Sequence variants of a minibinder against ureidoglycolate hydrolase

The target was ureidoglycolate hydrolase from Synechococcales.

Target sequence: MIEHQPLQAGSLLDPRLEACGTALREVDDMTLPGEHDAELSFGPGTLRYYVMRIPRRPLRIAAMTRHLNATQCLSSAEARSFWLLLAPPDTKGPVLDASAAWLLRIEAGEGIKLHLGTWHAGPLFDADSASFFNLELSDTNQNDHETLKLNRSIAVELN

Starting binder sequence: MVELSFDRDDKEYLRIHVFYPSDDPSKGRAISVFIAPDGSYMVYDFTQDRPGVASDEFLEALREAAETLDFSDEQRALLRSFLASQSQ

Co-folded model of the target and the binder:
């Protein structure tokens, strides 16, 4: 009966971003540290900073993931736009409400720091594969990977 | 206790979602299959965030879905055809 339209992306200026993460945008190299900088927080362990190559992902999402011990940072290693489906960390389970999720577009040359506990799916992109600079902990995917299903799947459009 | 659902109104694909709960609800596993009308398909593991395979466990969950979810006749036929193709 009710059909949900595919989500359209917001930008790094979207007010919903503050609850989910911090935009990484260029600043002049003379700029003093300030509120525009992403505040990073990592639990115990070894940081891992690497270039992650991943294949195309579906544009209909049935579950979202979060990390509680790493403010994961992502940016394109290929100077391309990419998208993340996001929901705030305080989105309650045991089933995620799809209406809390929104789509973020990140432009070439920009990146994102996810807050601890931000629900996400992606990176999403329009190519057979893509590469990303990825900062996390070396054991994030083994020891710090929570997944909840959505109460309905979410279609997205990459615009 | 497998939790099963599908996207009822999808015109492009039959999309079936399987969730394997855990005592810790955030530690469940979410795996879906996307089946096109021509029989091509993708299994996607949202927990590992990568393509998956149709394991025996996953196929058994889909057999349960065929018996318990309210698919249309066309959707049910597509699922049964997929399952037959995987039993060889």
């Amino acid at each position: 009966m009710i059909e949900h339209q595919p989500l359209q992306a917001g930008s790094l200026l979207d007010p919903r971003l503050e609850a989910c993460g911090t935009a990484l945008r260029e600043v002049d190299d003379m700029t003093l540290p300030g509120e525009h900088d992403a505040e990073l927080s990592f639990g115990p362990g070894t940081l891992r900073y690497y270039v992650m190559r991943i294949p195309r992902r579906p544009l209909r999402i049935a579950a979202m993931t979060r990390h509680l011990n790493a403010t994961q940072c992502l940016s394109s290693a290929e100077a391309r736009s990419f998208w993340l489906l996001l929901a705030p960390p305080d989105t309650k389970g045991p089933v995620l409400d799809a209406s809390a999720a929104w789509l973020l577009r990140i432009e070439a040359g920009e990146g994102i720091k996810l807050h601890l506990g931000t629900w996400h799916a992606g990176p999403l992109f329009d190519a057979d594969s893509a590469s990303f600079f990825n900062l996390e902990l070396s054991d994030t995917n083994q020891n710090d990977h929570e997944t909840l299903k959505l109460n309905r799947s979410i279609a997205v459009e990459l615009n | 206790m497998v939790e099963l659902s599908f996207d009822r109104d999808d015109k492009e694909y039959l999309r079936i979602h399987v969730f394997y709960p855990s005592d810790d609800p955030s530690k469940g596993r979410a795996i879906s299959v996307f089946i096109a009308p021509d029989g091509s398909y993708m299994v996607y593991d949202f927990t590992q965030d990568r393509p998956g395979v149709a394991s025996d466990e996953f196929l058994e969950a889909l057999r349960e879905a065929a018996e318990t979810l309210d698919f249309s006749d066309e959707q049910r036929a597509l699922l049964r055809s997929f399952l037959a193709s995987q039993s060889q």

All structures and binding effects described here were predicted by computation, and none was measured experimentally.

In trial 1, the predicted effect of D49->E on binding was strongly positive. In strand 5 of the binder, D49 had lain against target R57, forming a salt bridge and a backbone hydrogen bond with it. E49 kept only the backbone bond, and binder S26 lost its hydrogen bond to target E146, so the contacts did not explain the gain. The variant replaced the starting design as the reference, the best design so far, on which each new mutation was made and against which it was judged.

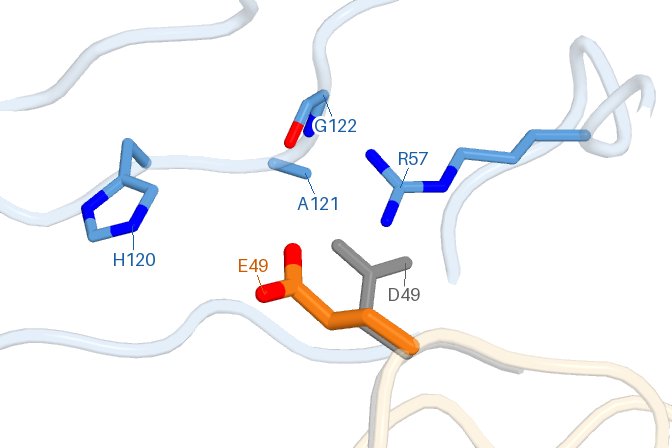
D49->E beside target R57, H120, A121 and G122, with the old side chain in gray, the new one in orange and target residues in blue. Dashes in these pictures mark polar contacts in a single prediction; only those that persist from model to model count as bonds in the text.

In trial 2, our model estimated that F46->N greatly diminished binding. From a binder loop, F46 had covered a nonpolar patch formed by target P58, I61, A62 and A63. N46 only grazed target A62, A63 and T65, although binder E49 gained a hydrogen bond to the backbone of target G122. A small polar amide was probably a poor substitute for the broad hydrophobic face of the ring, and F46 was retained.

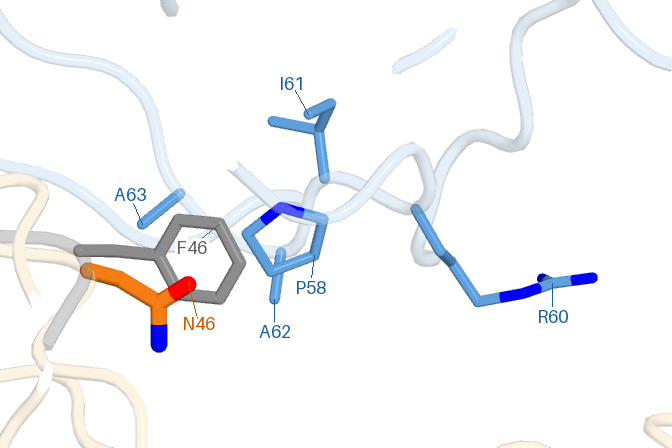
F46->N with target P58, R60, I61, A62 and A63.

In trial 3, modeling suggested that, upon G28->N, the binder gained affinity for the target. The loop glycine had scarcely reached target T147, whereas N28 rested against that residue and hydrogen-bonded to its backbone. Binder P25 also gained a main-chain hydrogen bond with T147, while binder T47 lost its packing there, and binder D9 came into contact with target M1. The added bonds plausibly secured the loop along the target strand. N28 was carried forward with E49.

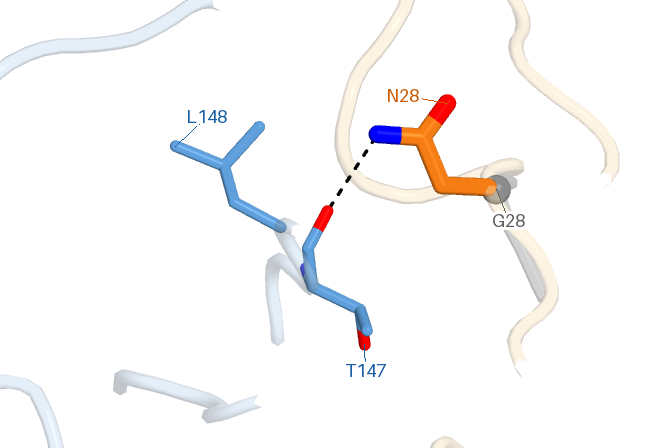
G28->N next to target T147 and L148.

Trial 4 evaluated S26->H, and the resulting binder was predicted to bind far more loosely than the reference. Binder S26 had made only glancing contact with target H145 and E146. The variant could not be placed reliably on the target, leaving its contacts unknown. A bulky ring may have disturbed the binder loop that presented P25 and N28, and the mutation was dropped.

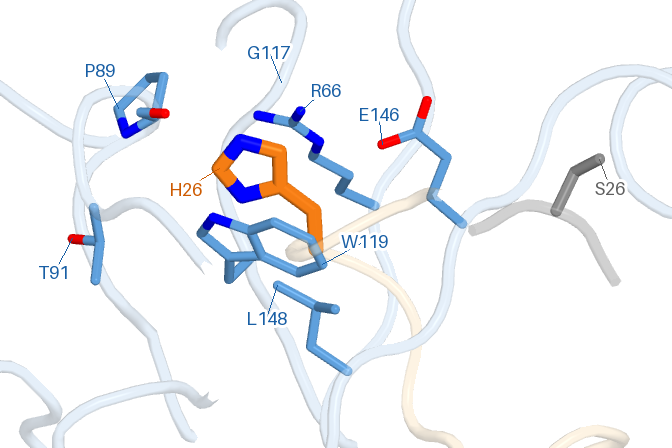
S26->H overlaid on the reference pose, among target residues including R66, W119, E146 and L148.

In the F19->W variant of trial 5, predicted recognition of the target was intact. In strand 2 of the binder, F19 had packed against target L148 and K149, and the larger indole reached T147 as well. Meanwhile, binder D9 lost contact with target M1 and E3, and binder F46 with target P58. The site appeared to accommodate a larger aromatic ring without net benefit, so the reference was unchanged.

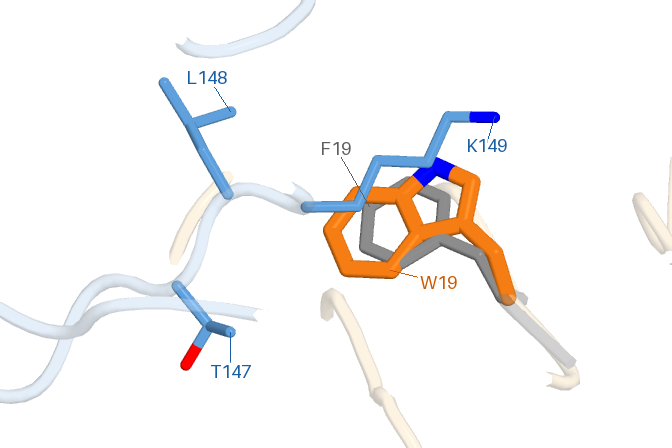
F19->W against target T147, L148 and K149.

In trial 6, the computed effect of E49->K on binding was strongly negative. Binder E49 had formed a backbone hydrogen bond to target R57, but no dependable complex emerged for K49. Since lysine can offer the same backbone, the side chain was the likely cause, perhaps because it brought a positive charge near the arginine. E49 was kept.

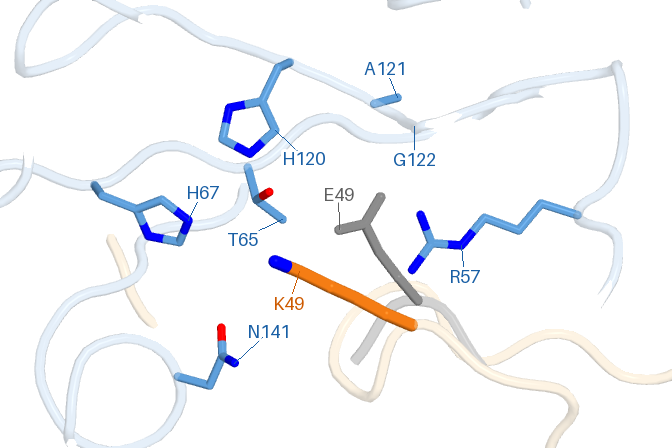
E49->K superimposed on the reference pose, near target residues including R57, T65, H120 and G122.

In trial 7, our model estimated that F46->V diminished binding. Of the target patch spanning P58, I61, A62 and A63, valine packed only against A63. It added a backbone hydrogen bond to target T65, and binder T47 gained a hydrogen bond to target T147. However, binder D10 lost its salt bridge to target R60, and binder D9 its contacts with target M1 and E3. Valine, although hydrophobic, seemed too small to cover the patch and was not adopted.

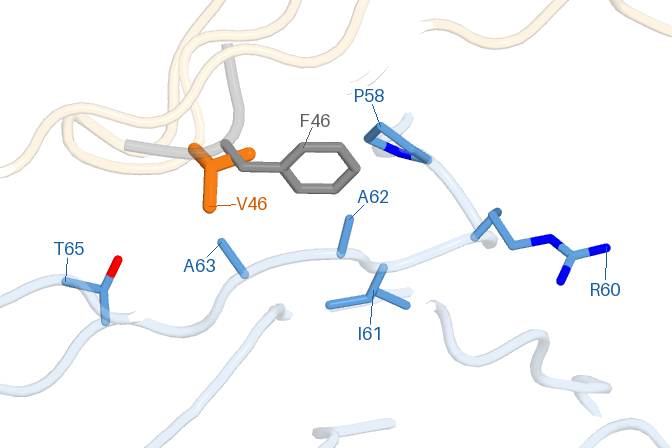
F46->V with target P58, R60, I61, A62, A63 and T65.

In trial 8, modeling suggested that, upon F19->N, the binder lost much of its affinity for the target. N19 still touched target K149 but no longer packed against L148. Binder T47 regained contact with target T147, and binder D9 parted from target M1 and E3. An aromatic ring probably suited the leucine and the aliphatic stem of the lysine better than a short amide did. F19 remained in place.

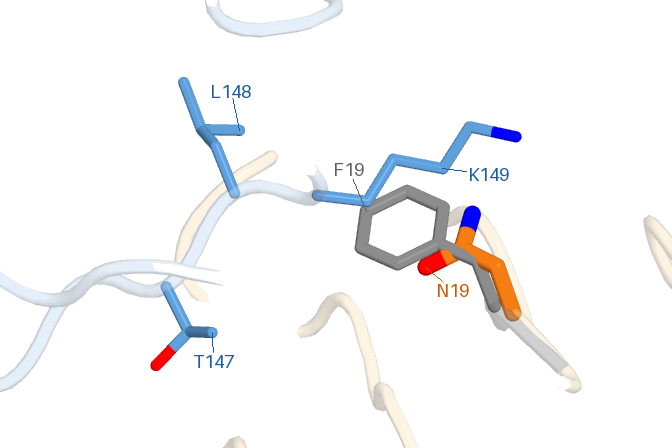
F19->N beside target T147, L148 and K149.

Trial 9 tested H17->K, which gave a much looser predicted binder than the reference. In strand 2 of the binder, H17 had rested on target A62; the placement of the lysine variant was too uncertain to assign contacts. A long, positively charged side chain may have been ill suited to a small nonpolar site close to target R60. The mutation was discarded.

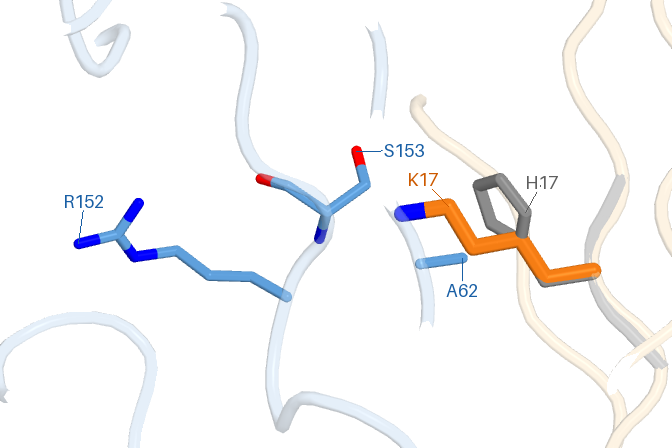
H17->K laid onto the reference pose, with target A62, R152 and S153.

In the E49->Q variant of trial 10, modeled recognition of the target was essentially unchanged. Q49 preserved the backbone hydrogen bond to target R57 and also packed against that residue, while binder D9 lost contact with target M1 and E3, and binder F46 with target P58. A negative charge thus appeared unnecessary. Given the results for aspartate and lysine, the position seemed to prefer a polar side chain of glutamate's length without a positive charge. The reference kept E49.

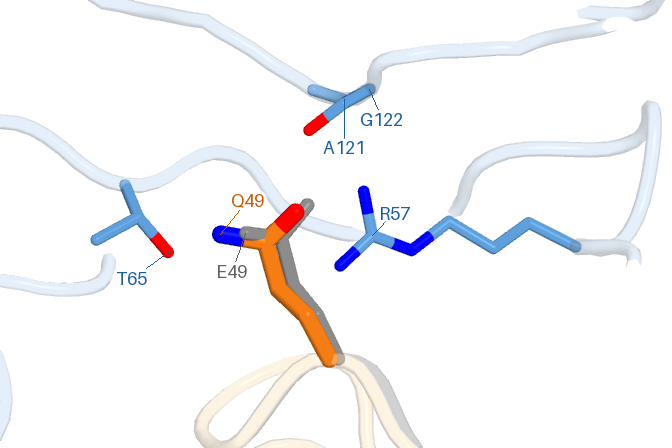
E49->Q near target R57, T65, A121 and G122.

In trial 11, the predicted effect of F46->I on binding was negative. Isoleucine maintained packing with target A62 and A63 but gave up P58 and I61. Elsewhere, binder D9 left target M1 and E3 and replaced binder D10 in a salt bridge to target R60, binder H17 reached target S153, and binder E49 formed a salt bridge with target R57. As with valine, the added contacts apparently could not make up for reduced coverage of the nonpolar patch, and F46 stayed.

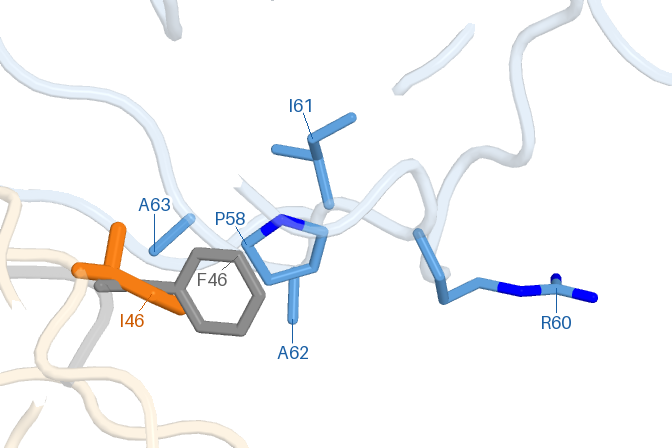
F46->I against target P58, R60, I61, A62 and A63.

In trial 12, our model estimated that D7->S sharply diminished binding. The binder's loop residue D7 had formed a salt bridge with target R60 and a hydrogen bond with target S153. No trustworthy binding geometry was obtained for the variant, but a short, neutral serine cannot supply the salt bridge, which may account for the loss. D7 was retained.

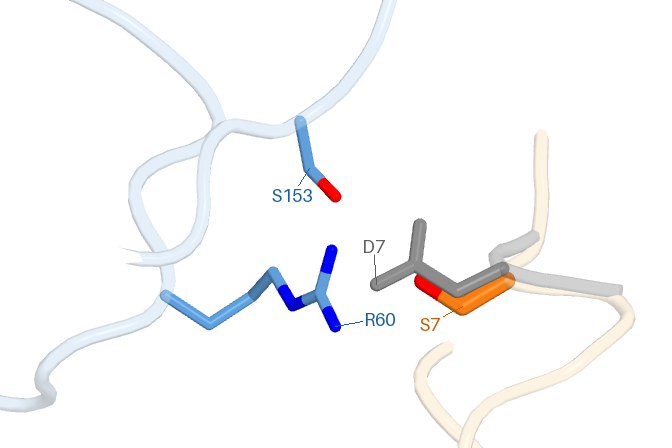
D7->S overlaid on the reference pose, with target R60 and S153.

In trial 13, modeling suggested that, upon H17->N, the binder retained its affinity for the target. Like histidine, asparagine lay against target A62. Binder D9 exchanged its contacts with target M1 and E3 for a salt bridge to target R60, binder D10 gained packing against the same arginine, and binder F46 lost target A63. Taken with the lysine result, this suggested that a compact, largely uncharged side chain sufficed here. The reference kept H17.

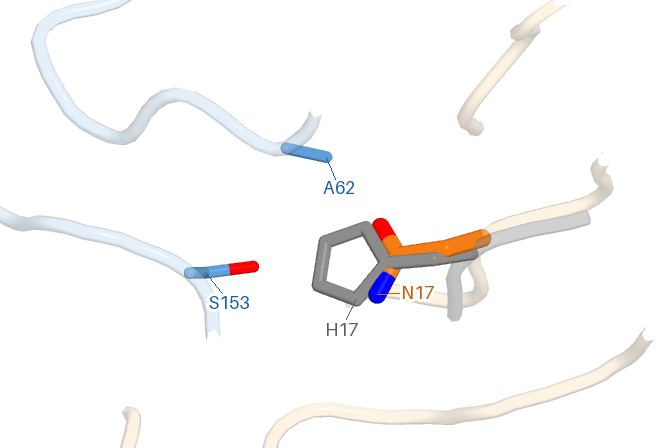
H17->N next to target A62 and S153.

Trial 14 examined E49->F, and the variant was expected to bind much more loosely than the reference. Its position on the target was unresolved, so the fate of the backbone hydrogen bond to target R57 could not be determined. A rigid, nonpolar ring may have fitted poorly among target R57, T65 and H120, where flexible, polar glutamate and glutamine had been accepted. The mutation was not carried forward.

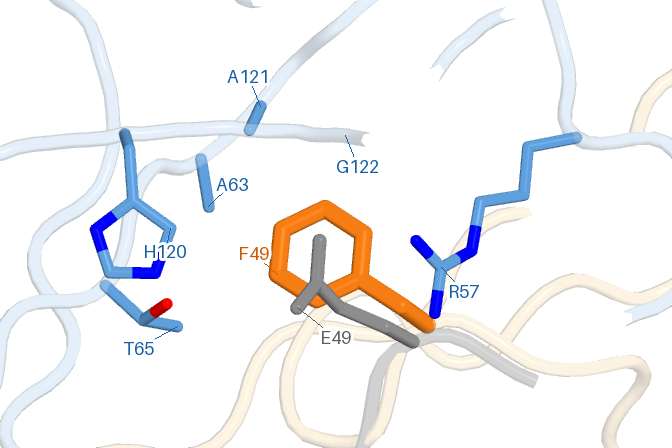
E49->F superimposed on the reference pose, with target R57, A63, T65, H120, A121 and G122.

In the R15->S variant of trial 15, predicted recognition of the target was better. In strand 2 of the binder, R15 had pressed against target R60, bringing like charges together. S15 only brushed R60, and binder D7, D10 and F34 all gained packing against that arginine, while binder D9 lost contact with target M1. The mutation probably relieved repulsion and made room for R60 to settle among more suitable partners. S15 joined E49 and N28 in the reference.

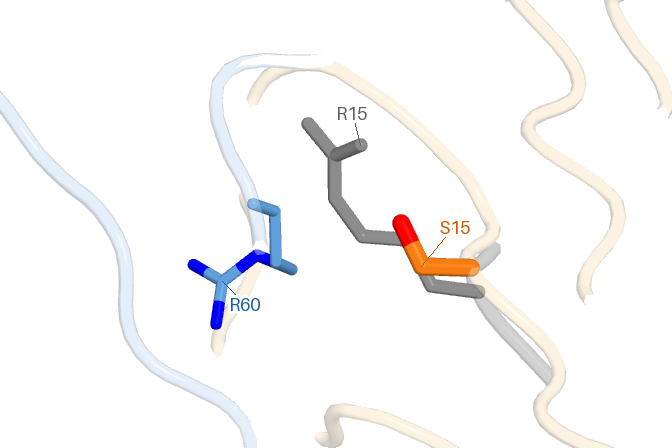
R15->S beside target R60.

In trial 16, the computed effect of binder mutation E3->F on binding was neutral. In strand 1, the glutamate had formed a salt bridge with target K149. Phenylalanine packed against that lysine instead, and binder M42 lost contact with target P58. Lysine offers both a charged tip and an aliphatic stem, so one kind of contact may have substituted for the other. The binder kept E3.

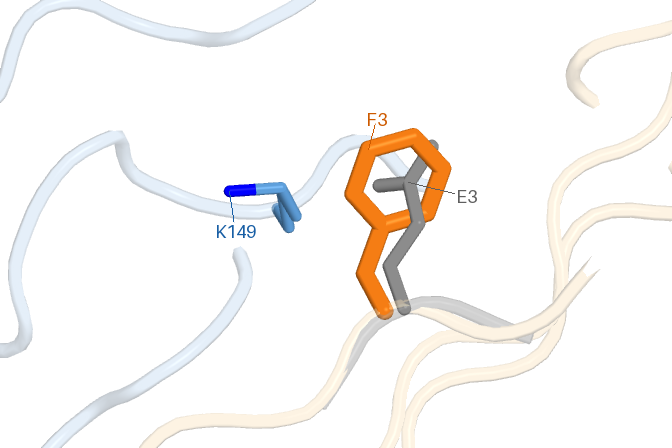
Binder mutation E3->F next to target K149.

In trial 17, our model estimated that F46->W did not appreciably change binding. Tryptophan covered target P58, I61, A62 and A63, as phenylalanine had, and added a backbone hydrogen bond to target T65. Binder E49 gained packing with T65 and a hydrogen bond to target H120, while binder F34 lost target R60. Only the aromatic residues tested at position 46 spanned the whole patch, which probably explained their advantage over the smaller ones. The reference was unchanged.

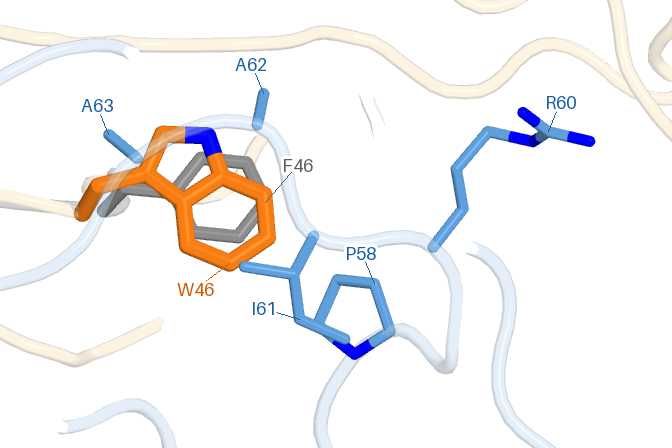
F46->W with target P58, R60, I61, A62 and A63.

In trial 18, modeling suggested that, upon P51->M, the binder kept about the same affinity for the target. In strand 5 of the binder, P51 had packed against target P55, whereas methionine only skimmed target P55 and R56. This contact therefore seemed to contribute little, and P51 was left in place.

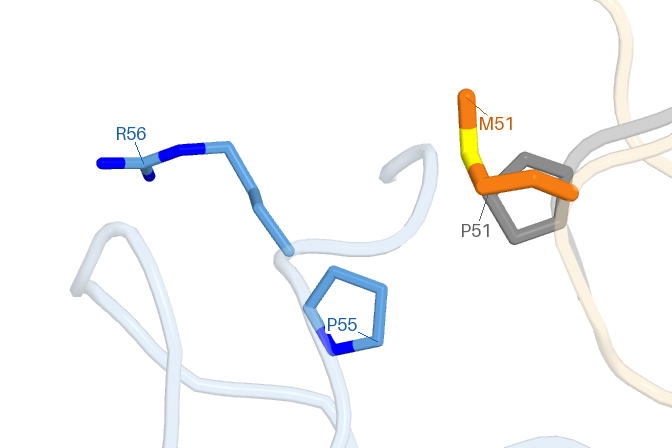
P51->M near target P55 and R56.

The best design overall was that of trial 15, which combined D49->E, G28->N and R15->S. It was predicted to bind far better than the starting design, and its interface was modeled with confidence.

Final binder sequence: MVELSFDRDDKEYLSIHVFYPSDDPSKNRAISVFIAPDGSYMVYDFTQERPGVASDEFLEALREAAETLDFSDEQRALLRSFLASQSQ

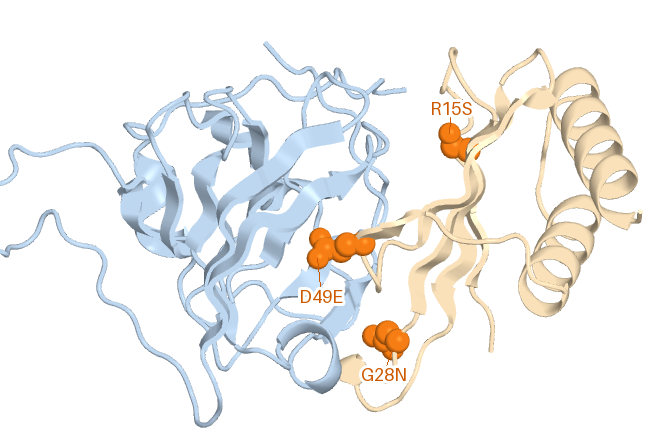
The final complex, with the target in pale blue, the binder in pale orange and the side chains of binder S15, N28 and E49 as orange spheres.

Overall, the predictions favored a binder with aromatic residues at position 46, over target P58, I61, A62 and A63, and at position 19, against target L148 and K149. Phenylalanine or tryptophan served at either site, whereas asparagine was very costly at both, and valine or isoleucine fell short at 46. Around target R60, they favored an acidic residue at binder position 7, accompanied in the final model by D10, and a small neutral residue in place of arginine at 15. Binder position 49, beside target R57, did best with glutamate or glutamine and much worse with aspartate, lysine or phenylalanine.

Along target T147, the predictions favored asparagine over glycine at binder position 28, where it could hydrogen-bond to the target backbone, and disfavored histidine at nearby position 26. Binder position 17, over target A62, accepted histidine or asparagine but not lysine, while binder positions 3 and 51 each tolerated the one substitution tried. The main features to avoid, by inference from these models, were loss of aromatic coverage, loss of the D7 carboxylate, and positive charge on the binder near target R57 and R60.